# Side-chain swaps in a nanobody against a clostridial excisionase-family protein

An arginine stood out at this site, sitting in a loop just past a helix that ends in two leucines. It belonged to the target, an excisionase-family DNA binding domain protein from Clostridia, and the binder was a nanobody. All structures and effects on binding were inferred by computation, and none was measured.

Target sequence: MRLGDLRDLPPFLTVEEAAELLRLKKRTAYDLVARGEIPSVRLGRFIRIPAASVIRMARLGELEEGGAGPEKHNS

Starting nanobody: QVQLQESGGGLVQAGGSLRLSCAASGTIFSILVMGWYRQAPGKERELVASINFLGIAEYADSVKGRFTISRDNAKNTVYLQMNSLKPEDTAVYYCAVLAITSSSTGRLREYWGQGTQVTVSS

Folding the sequences together gives this model.
Amino acid sequence: MRLGDLRDLPPFLTVEEAAELLRLKKRTAYDLVARGEIPSVRLGRFIRIPAASVIRMARLGELEEGGAGPEKHNS
Amino acid sequence: QVQLQESGGGLVQAGGSLRLSCAASGTIFSILVMGWYRQAPGKERELVASINFLGIAEYADSVKGRFTISRDNAKNTVYLQMNSLKPEDTAVYYCAVLAITSSSTGRLREYWGQGTQVTVSS
């Protein structure tokens, strides 16, 4: 896959490109897409994964903790 | 910049256990994948285990059932529990992190630790 050490993600990924990015087996990636656990859009018969959706999913935990950056609760 | 702090390596007898830790710090927007690679003398670096932000792990066949990867998202830390160690597990173990460093562009970076020696004596 051409995404590994690239500076920027393309705006849309194939399911196979998402699998390589996230270290998933192909069949696992297709299964997660089918169940809606990886967001996708349909362009005719083609399935594409918006990179922005992956970025939002990966970031959600950190944004919920603070304003300009993550704040940690003291233990 | 991003810093990876590895710990937990060392010398252990065959059949023993070690736990590796790697904490990522610095300017990171989010982490997509964390994992461990190893390189034995005279061999190519190989993936040992990885875990992505969905919590899905991948293992090399040679370590399945013996090693367990886990991550603590709040601490940006990945752990590798290595049980039933064998002399062939002897290698330098590298922590690796694939991260997004910019909220607006989705810019990817791959970061590597300095490596920690694991030596398994027979």

Numbering ran sequentially along each chain, with no antibody scheme. Every swap was in the nanobody, and each mutant was compared with the parent sequence, the best design up to that point.

## I56R and E110Y

I56 in CDR2 rested on target L24, while E110 in CDR3 had no steady partner. The bottom line on I56R with E110Y was much poorer predicted binding. No reliable pose emerged. Arginine may have suited the leucine surface poorly, but the two swaps could not be separated.

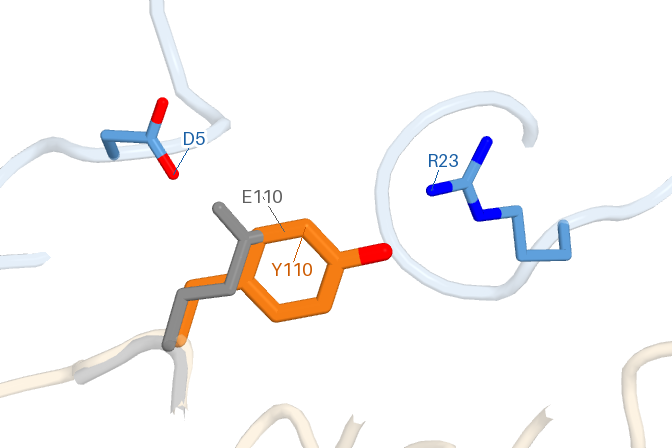
E110Y overlaid on the parent pose near target D5 and R23, with the old side chain gray, the new one orange and target residues blue. The close-ups each come from a single predicted structure, whose polar contacts are dashed; some don't hold up in repeat predictions, and the text doesn't count them.

## F53Y

F53 in CDR2 nestled among target L22, V54, M57 and A58. When it became tyrosine, predicted binding worsened sharply. The mutant had no dependable placement. Only a hydroxyl had been added, which suggested that this nonpolar pocket lacked room or a hydrogen-bond partner for it.

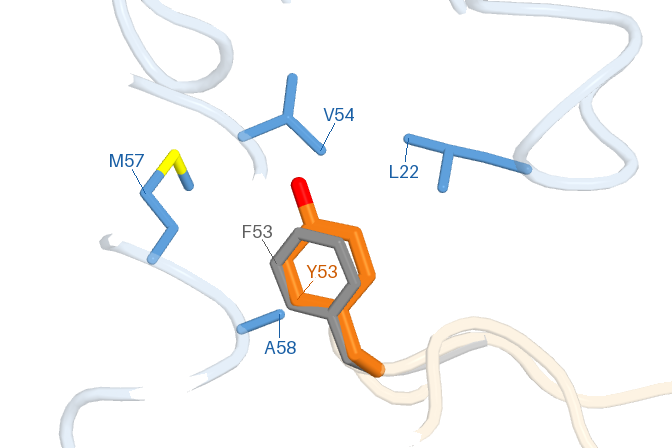
F53Y overlaid on the parent pose beside target L22, V54, M57 and A58.

## F29L and E58G

F29 in CDR1 lay against target I55 and R59, with a backbone hydrogen bond to R59, and E58 in CDR2 touched target K25. With F29L and E58G installed, the nanobody was predicted to be a far inferior binder. Its position became uncertain. Losing the ring, losing the acid or loosening the backbone with glycine could each have contributed.

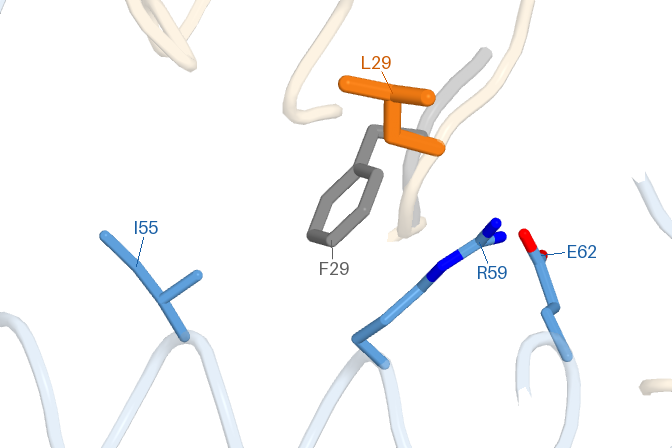
F29L overlaid on the parent pose beside target I55, R59 and E62.

## F29W and V33L

Both swaps enlarged CDR1 side chains: F29 on target I55 and R59, and V33 on target L22 and R23. In this mutant, the modelled interaction was roughly preserved. Tryptophan and leucine kept the same partners, although nanobody E58 left target K25. Extra nonpolar bulk seemed tolerable, but the parent was retained.

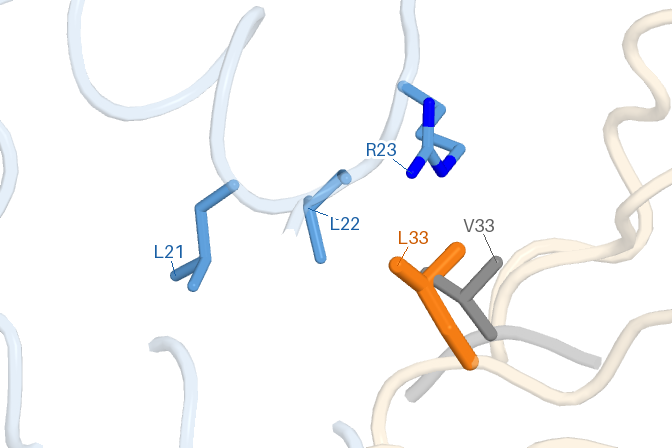
V33L beside target L21, L22 and R23.

## V33R and S50P

V33 leaned on target L22 and R23, and S50 in CDR2 only grazed that arginine. Once V33R and S50P were in the sequence, expected affinity was much lower. No credible complex formed. The new arginine may have repelled target R23, or proline, which lacks a backbone amide hydrogen, may have distorted the nanobody.

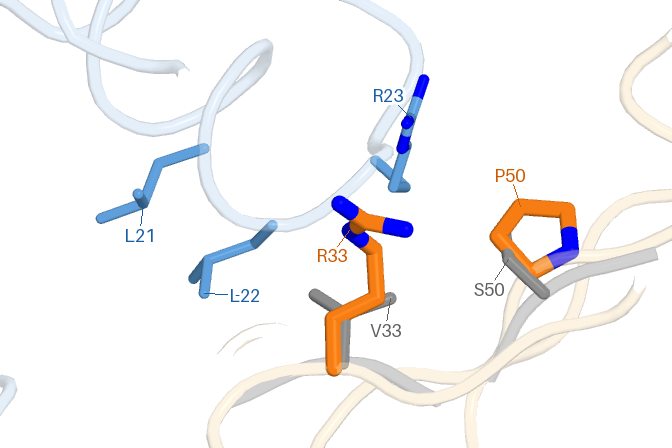
V33R and S50P overlaid on the parent pose near target L21, L22 and R23.

## F29Y

This swap added a hydroxyl to the ring lying on target I55 and R59. The bottom line was improved predicted binding, and the mutant became the parent sequence.

Y29 kept the old contacts, and the differences lay elsewhere. Nanobody E58 traded target K25 for a salt bridge to target R23, and nanobody K64 was no longer near the like-charged K25. The backbone of nanobody I31 bonded to target E62, and nanobody I56 reached target N74. These adjustments may explain the gain, though their link to the hydroxyl was unclear.

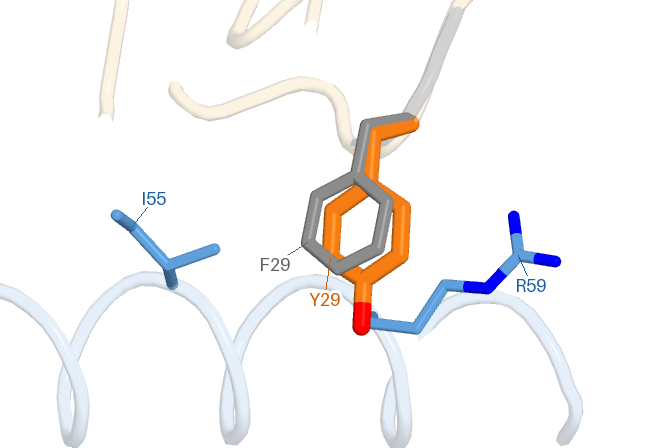
F29Y beside target I55 and R59, with the old nanobody overlaid on the new pose.

## A96L and E110Y

In CDR3, A96 had no stable target contact, and E110 brushed target M1 through G4. For A96L with E110Y, predicted binding worsened. L96 remained unengaged, Y110 met target L3 and L6, and nanobody L98 settled on target L21, while nanobody I56 lost target N74. The contacts did not readily explain the decline.

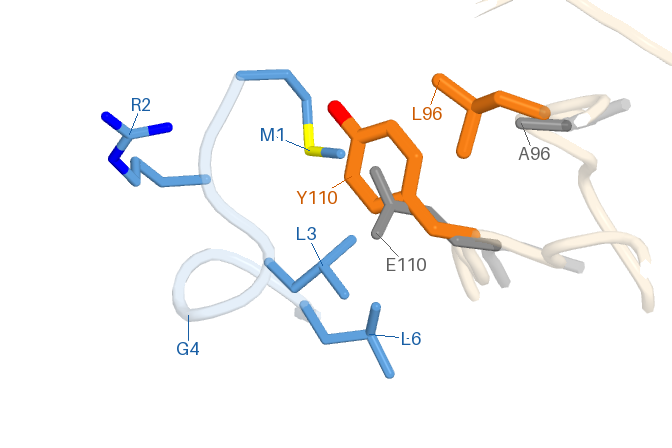
E110Y and A96L, shown with target M1, R2, L3, G4 and L6.

## G55S and A57G

In CDR2, G55 shared a backbone hydrogen bond with target K72, and A57 skimmed target E71, K72 and N74. With G55S and A57G installed, the nanobody was modelled as a roughly equivalent binder, and the parent stayed. Neither new residue held a steady contact, and nanobody I56 left target N74. These links to the target's tail apparently mattered little at this stage.

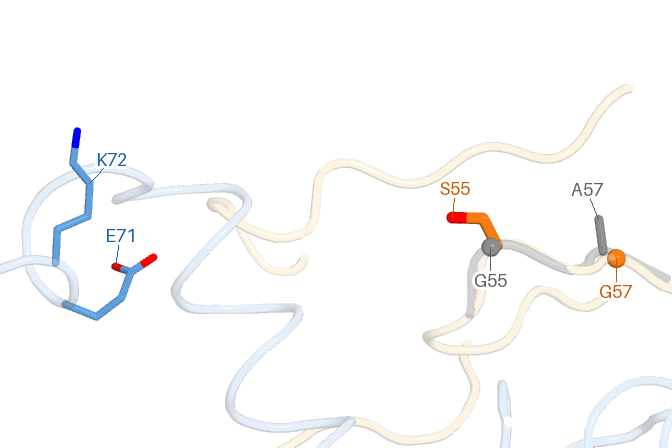
A57G and G55S near target E71 and K72.

## E58A

E58 formed the salt bridge to target R23. In the E58A mutant, the predicted interaction was greatly weakened. No trustworthy pose remained. As a lone swap, it pointed to the acidic side chain as an anchor, and suggested that E58G could have accounted for the earlier double mutant's loss.

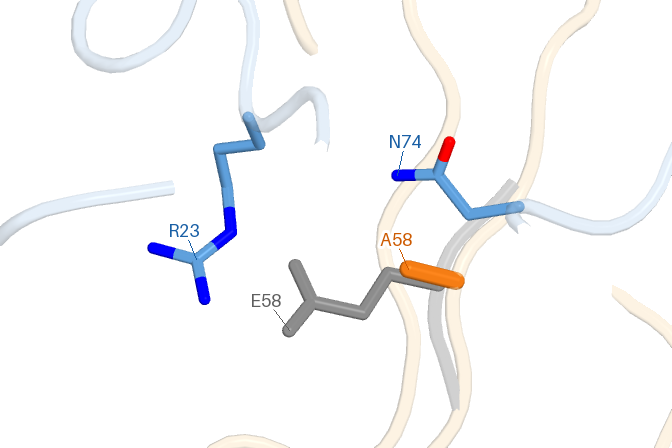
E58A overlaid on the parent pose near target R23 and N74.

## I56Y and G106H

I56 touched target L24 and N74, while G106 in CDR3 made only a backbone hydrogen bond to target L9. Once I56Y and G106H were in, predicted affinity was higher, and both were carried forward.

Y56 spread across target L24, T28, L32 and the tail residues K72 to N74. H106 kept the backbone bond and added packing on target A52 and I55. Both rings plausibly covered surface that the smaller residues could not reach, so neither could take sole credit.

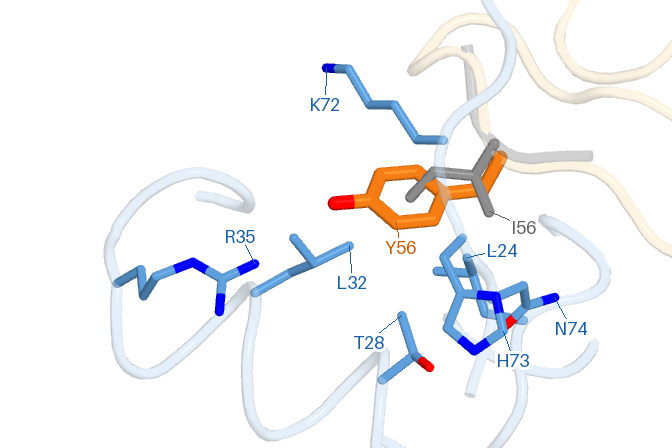
I56Y among target L24, T28, L32, R35, K72, H73 and N74.

## N52H and E110D

N52 in CDR2 sat against target L22 and hydrogen-bonded to its backbone, whereas E110 made glancing contact with target M1 to L3. The bottom line on N52H with E110D was far poorer predicted binding. The nanobody could not be placed with confidence. A ring displacing asparagine's compact amide seemed the likelier cause, though the shortened acid could not be excluded.

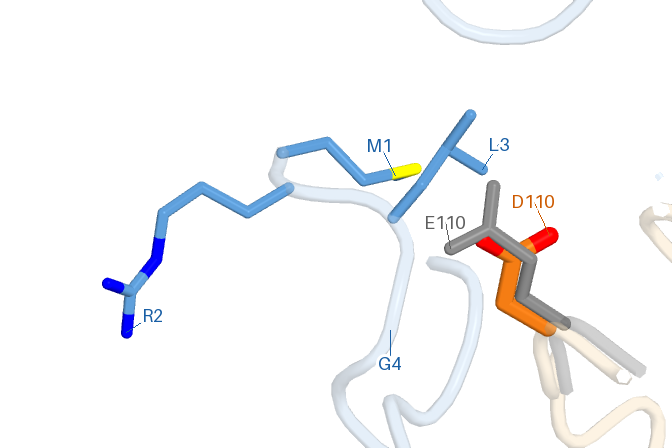
E110D near target M1, R2, L3 and G4.

## Y56R and E110Y

Y56 spanned target L24, T28, L32 and the tail, and E110 still lay loosely by the target's N terminus. With arginine and tyrosine in their places, predicted binding worsened greatly.

The pose shifted. R56 kept target L24, T28 and L32 but lost the tail and approached the like-charged target R35, while Y110 touched target L3. Backbone bonds from nanobody I31 to target E62 and from nanobody L54 to target K72 disappeared. Repulsion was plausible, but E110Y appeared in all the mutants carrying R56, and in another that declined without it.

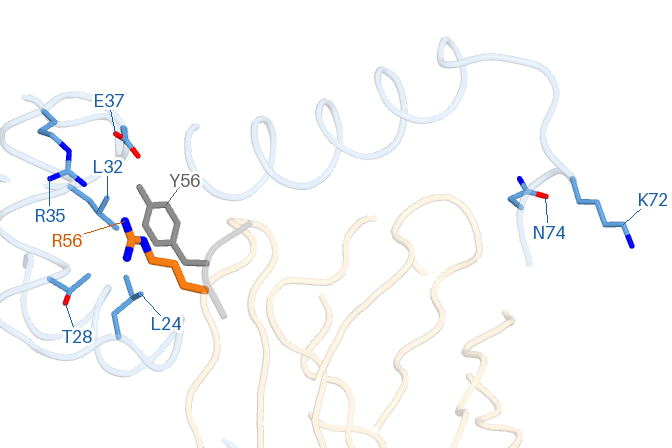
Y56R among target L24, T28, L32, R35, E37, K72 and N74.

## Y29F and S30V

Y29 lay on target I55 and R59, and its CDR1 neighbor S30 on target A58 and R59. With Y29F and S30V installed, the nanobody was predicted to bind about equally well, leaving the parent in place. Both positions kept their partners, and nanobody A57 gained a backbone bond to target N74. The tyrosine hydroxyl seemed dispensable here, unless valine compensated for it.

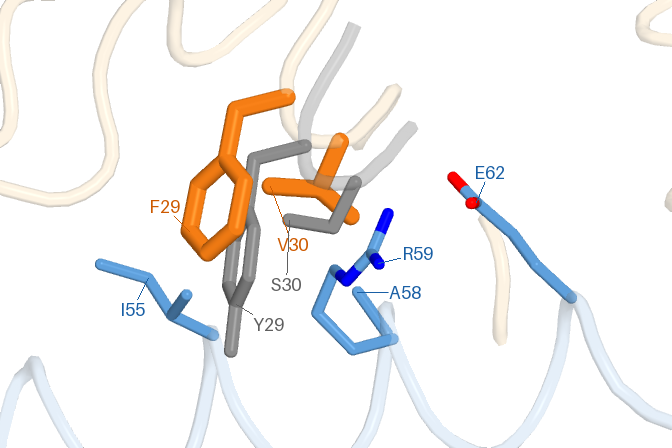
S30V and Y29F beside target I55, A58, R59 and E62.

## L98R and R109Y

In CDR3, L98 hardly reached target L21, and R109 rested on target D5. In the L98R and R109Y mutant, the modelled interaction was strengthened, making it the parent sequence.

R98 hydrogen-bonded to the backbone of target E20 and L21, and Y109 packed on target L6. Exposed carbonyls at a helix end suit a positive hydrogen-bond donor, which may have offset R98's closeness to target R23. The swaps' separate contributions remained unknown.

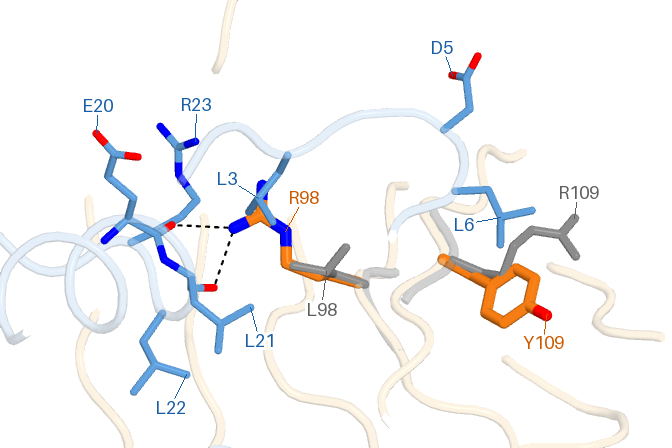
L98R and R109Y with target L3, D5, L6 and E20 to R23.

## L108Q

L108 in CDR3 lay on target L9 and L21 and shared a backbone hydrogen bond with target R7. Once glutamine replaced it, expected affinity was far lower. Q108 lost those partners and only brushed target P70 and E71. Nanobody S50 also lost a hydrogen bond to target R23, and nanobody Y56 left target N74. A polar amide was probably a poor substitute between two leucines.

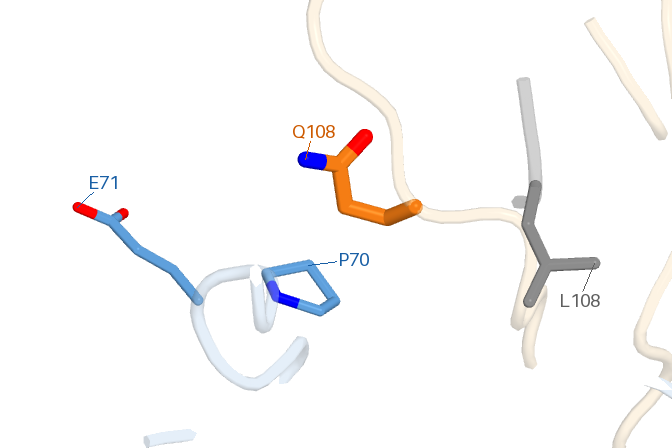
L108Q with target P70 and E71, the old nanobody overlaid on the new pose.

## L32I and Y56T

L32 in CDR1 touched target L21, and Y56 covered the patch around target L24 and T28. The bottom line on L32I with Y56T was much poorer predicted binding. The pose moved, taking I32 to target M57 and A58 and leaving T56 without a steady partner. Nanobody S30 and S50 lost contacts too. Threonine may have been too small, or isoleucine's branching may have fitted badly.

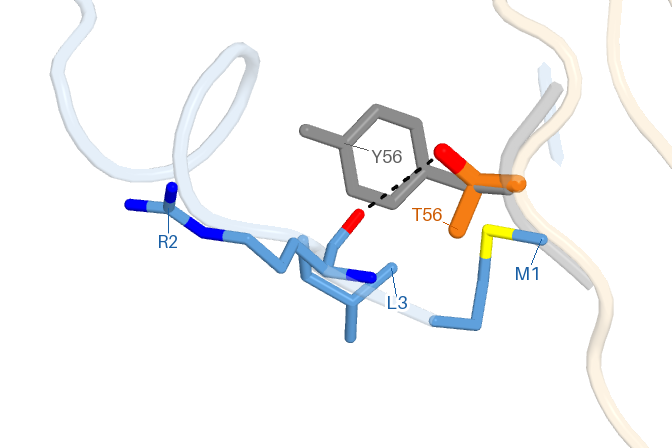
Y56T with target M1, R2 and L3, the old nanobody overlaid on the new pose.

## N52L and H106K

N52 held the backbone of target L22, while H106 bonded to the backbone of target L9 and lay on target A51, A52 and I55. With N52L and H106K, predicted binding worsened severely.

The nanobody adopted a different pose. L52 touched target L6, L21 and L22, and K106 lay by target T28 and R27, forming a salt bridge with target D31. These contacts belonged to a less favored arrangement. As with N52H, losing asparagine's hydrogen bond may have mattered, but a second swap clouded the reading.

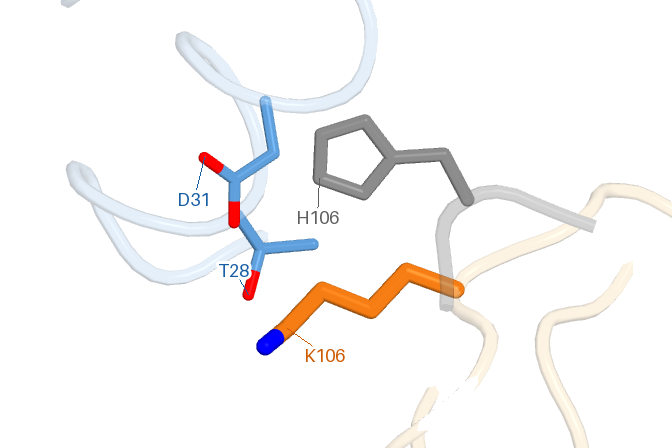
H106K with target T28 and D31, the old nanobody overlaid on the new pose.

## The resulting design

The best design carried F29Y, I56Y, L98R, G106H and R109Y. It was predicted to bind far better than the starting nanobody, with a confidently modelled interface.

Final nanobody: QVQLQESGGGLVQAGGSLRLSCAASGTIYSILVMGWYRQAPGKERELVASINFLGYAEYADSVKGRFTISRDNAKNTVYLQMNSLKPEDTAVYYCAVRAITSSSTHRLYEYWGQGTQVTVSS

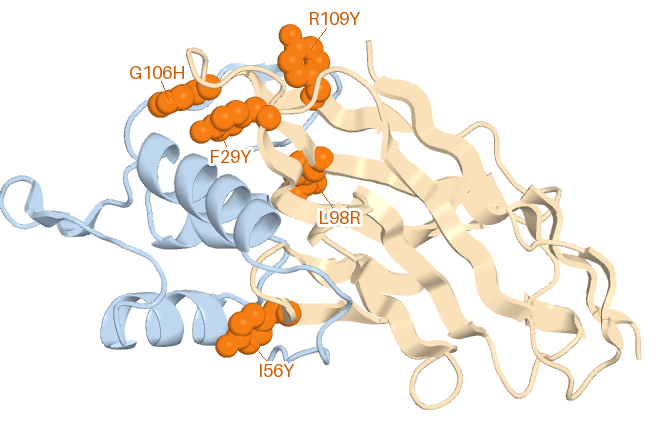
The whole final complex, with the target pale blue, the nanobody pale orange and side chains that differ from the start as orange spheres.

## What this target wanted from a binder

Single swaps gave the clearest evidence. The predictions favored an acid at nanobody position 58 facing target R23, phenylalanine at 53 in the pocket of target L22, V54, M57 and A58, and leucine at 108 between target L9 and L21. They also favored an aromatic ring at 29 over target I55 and R59, with tyrosine ahead when tested alone.

Paired swaps gave softer support to Y56 on the patch around target L24, H106 against target A52 and I55, R98 at the backbone of target E20 and L21, and Y109 on target L6. They also argued for keeping N52 bonded to target L22 and a nonpolar residue at 33.

The changes to avoid were added polarity at 53 or 108 and loss of the acid at 58. Arginine at 33 or 56, proline at 50, threonine at 56 and replacements for E110 appeared only in disfavored pairs, so they remained suspect without being individually implicated.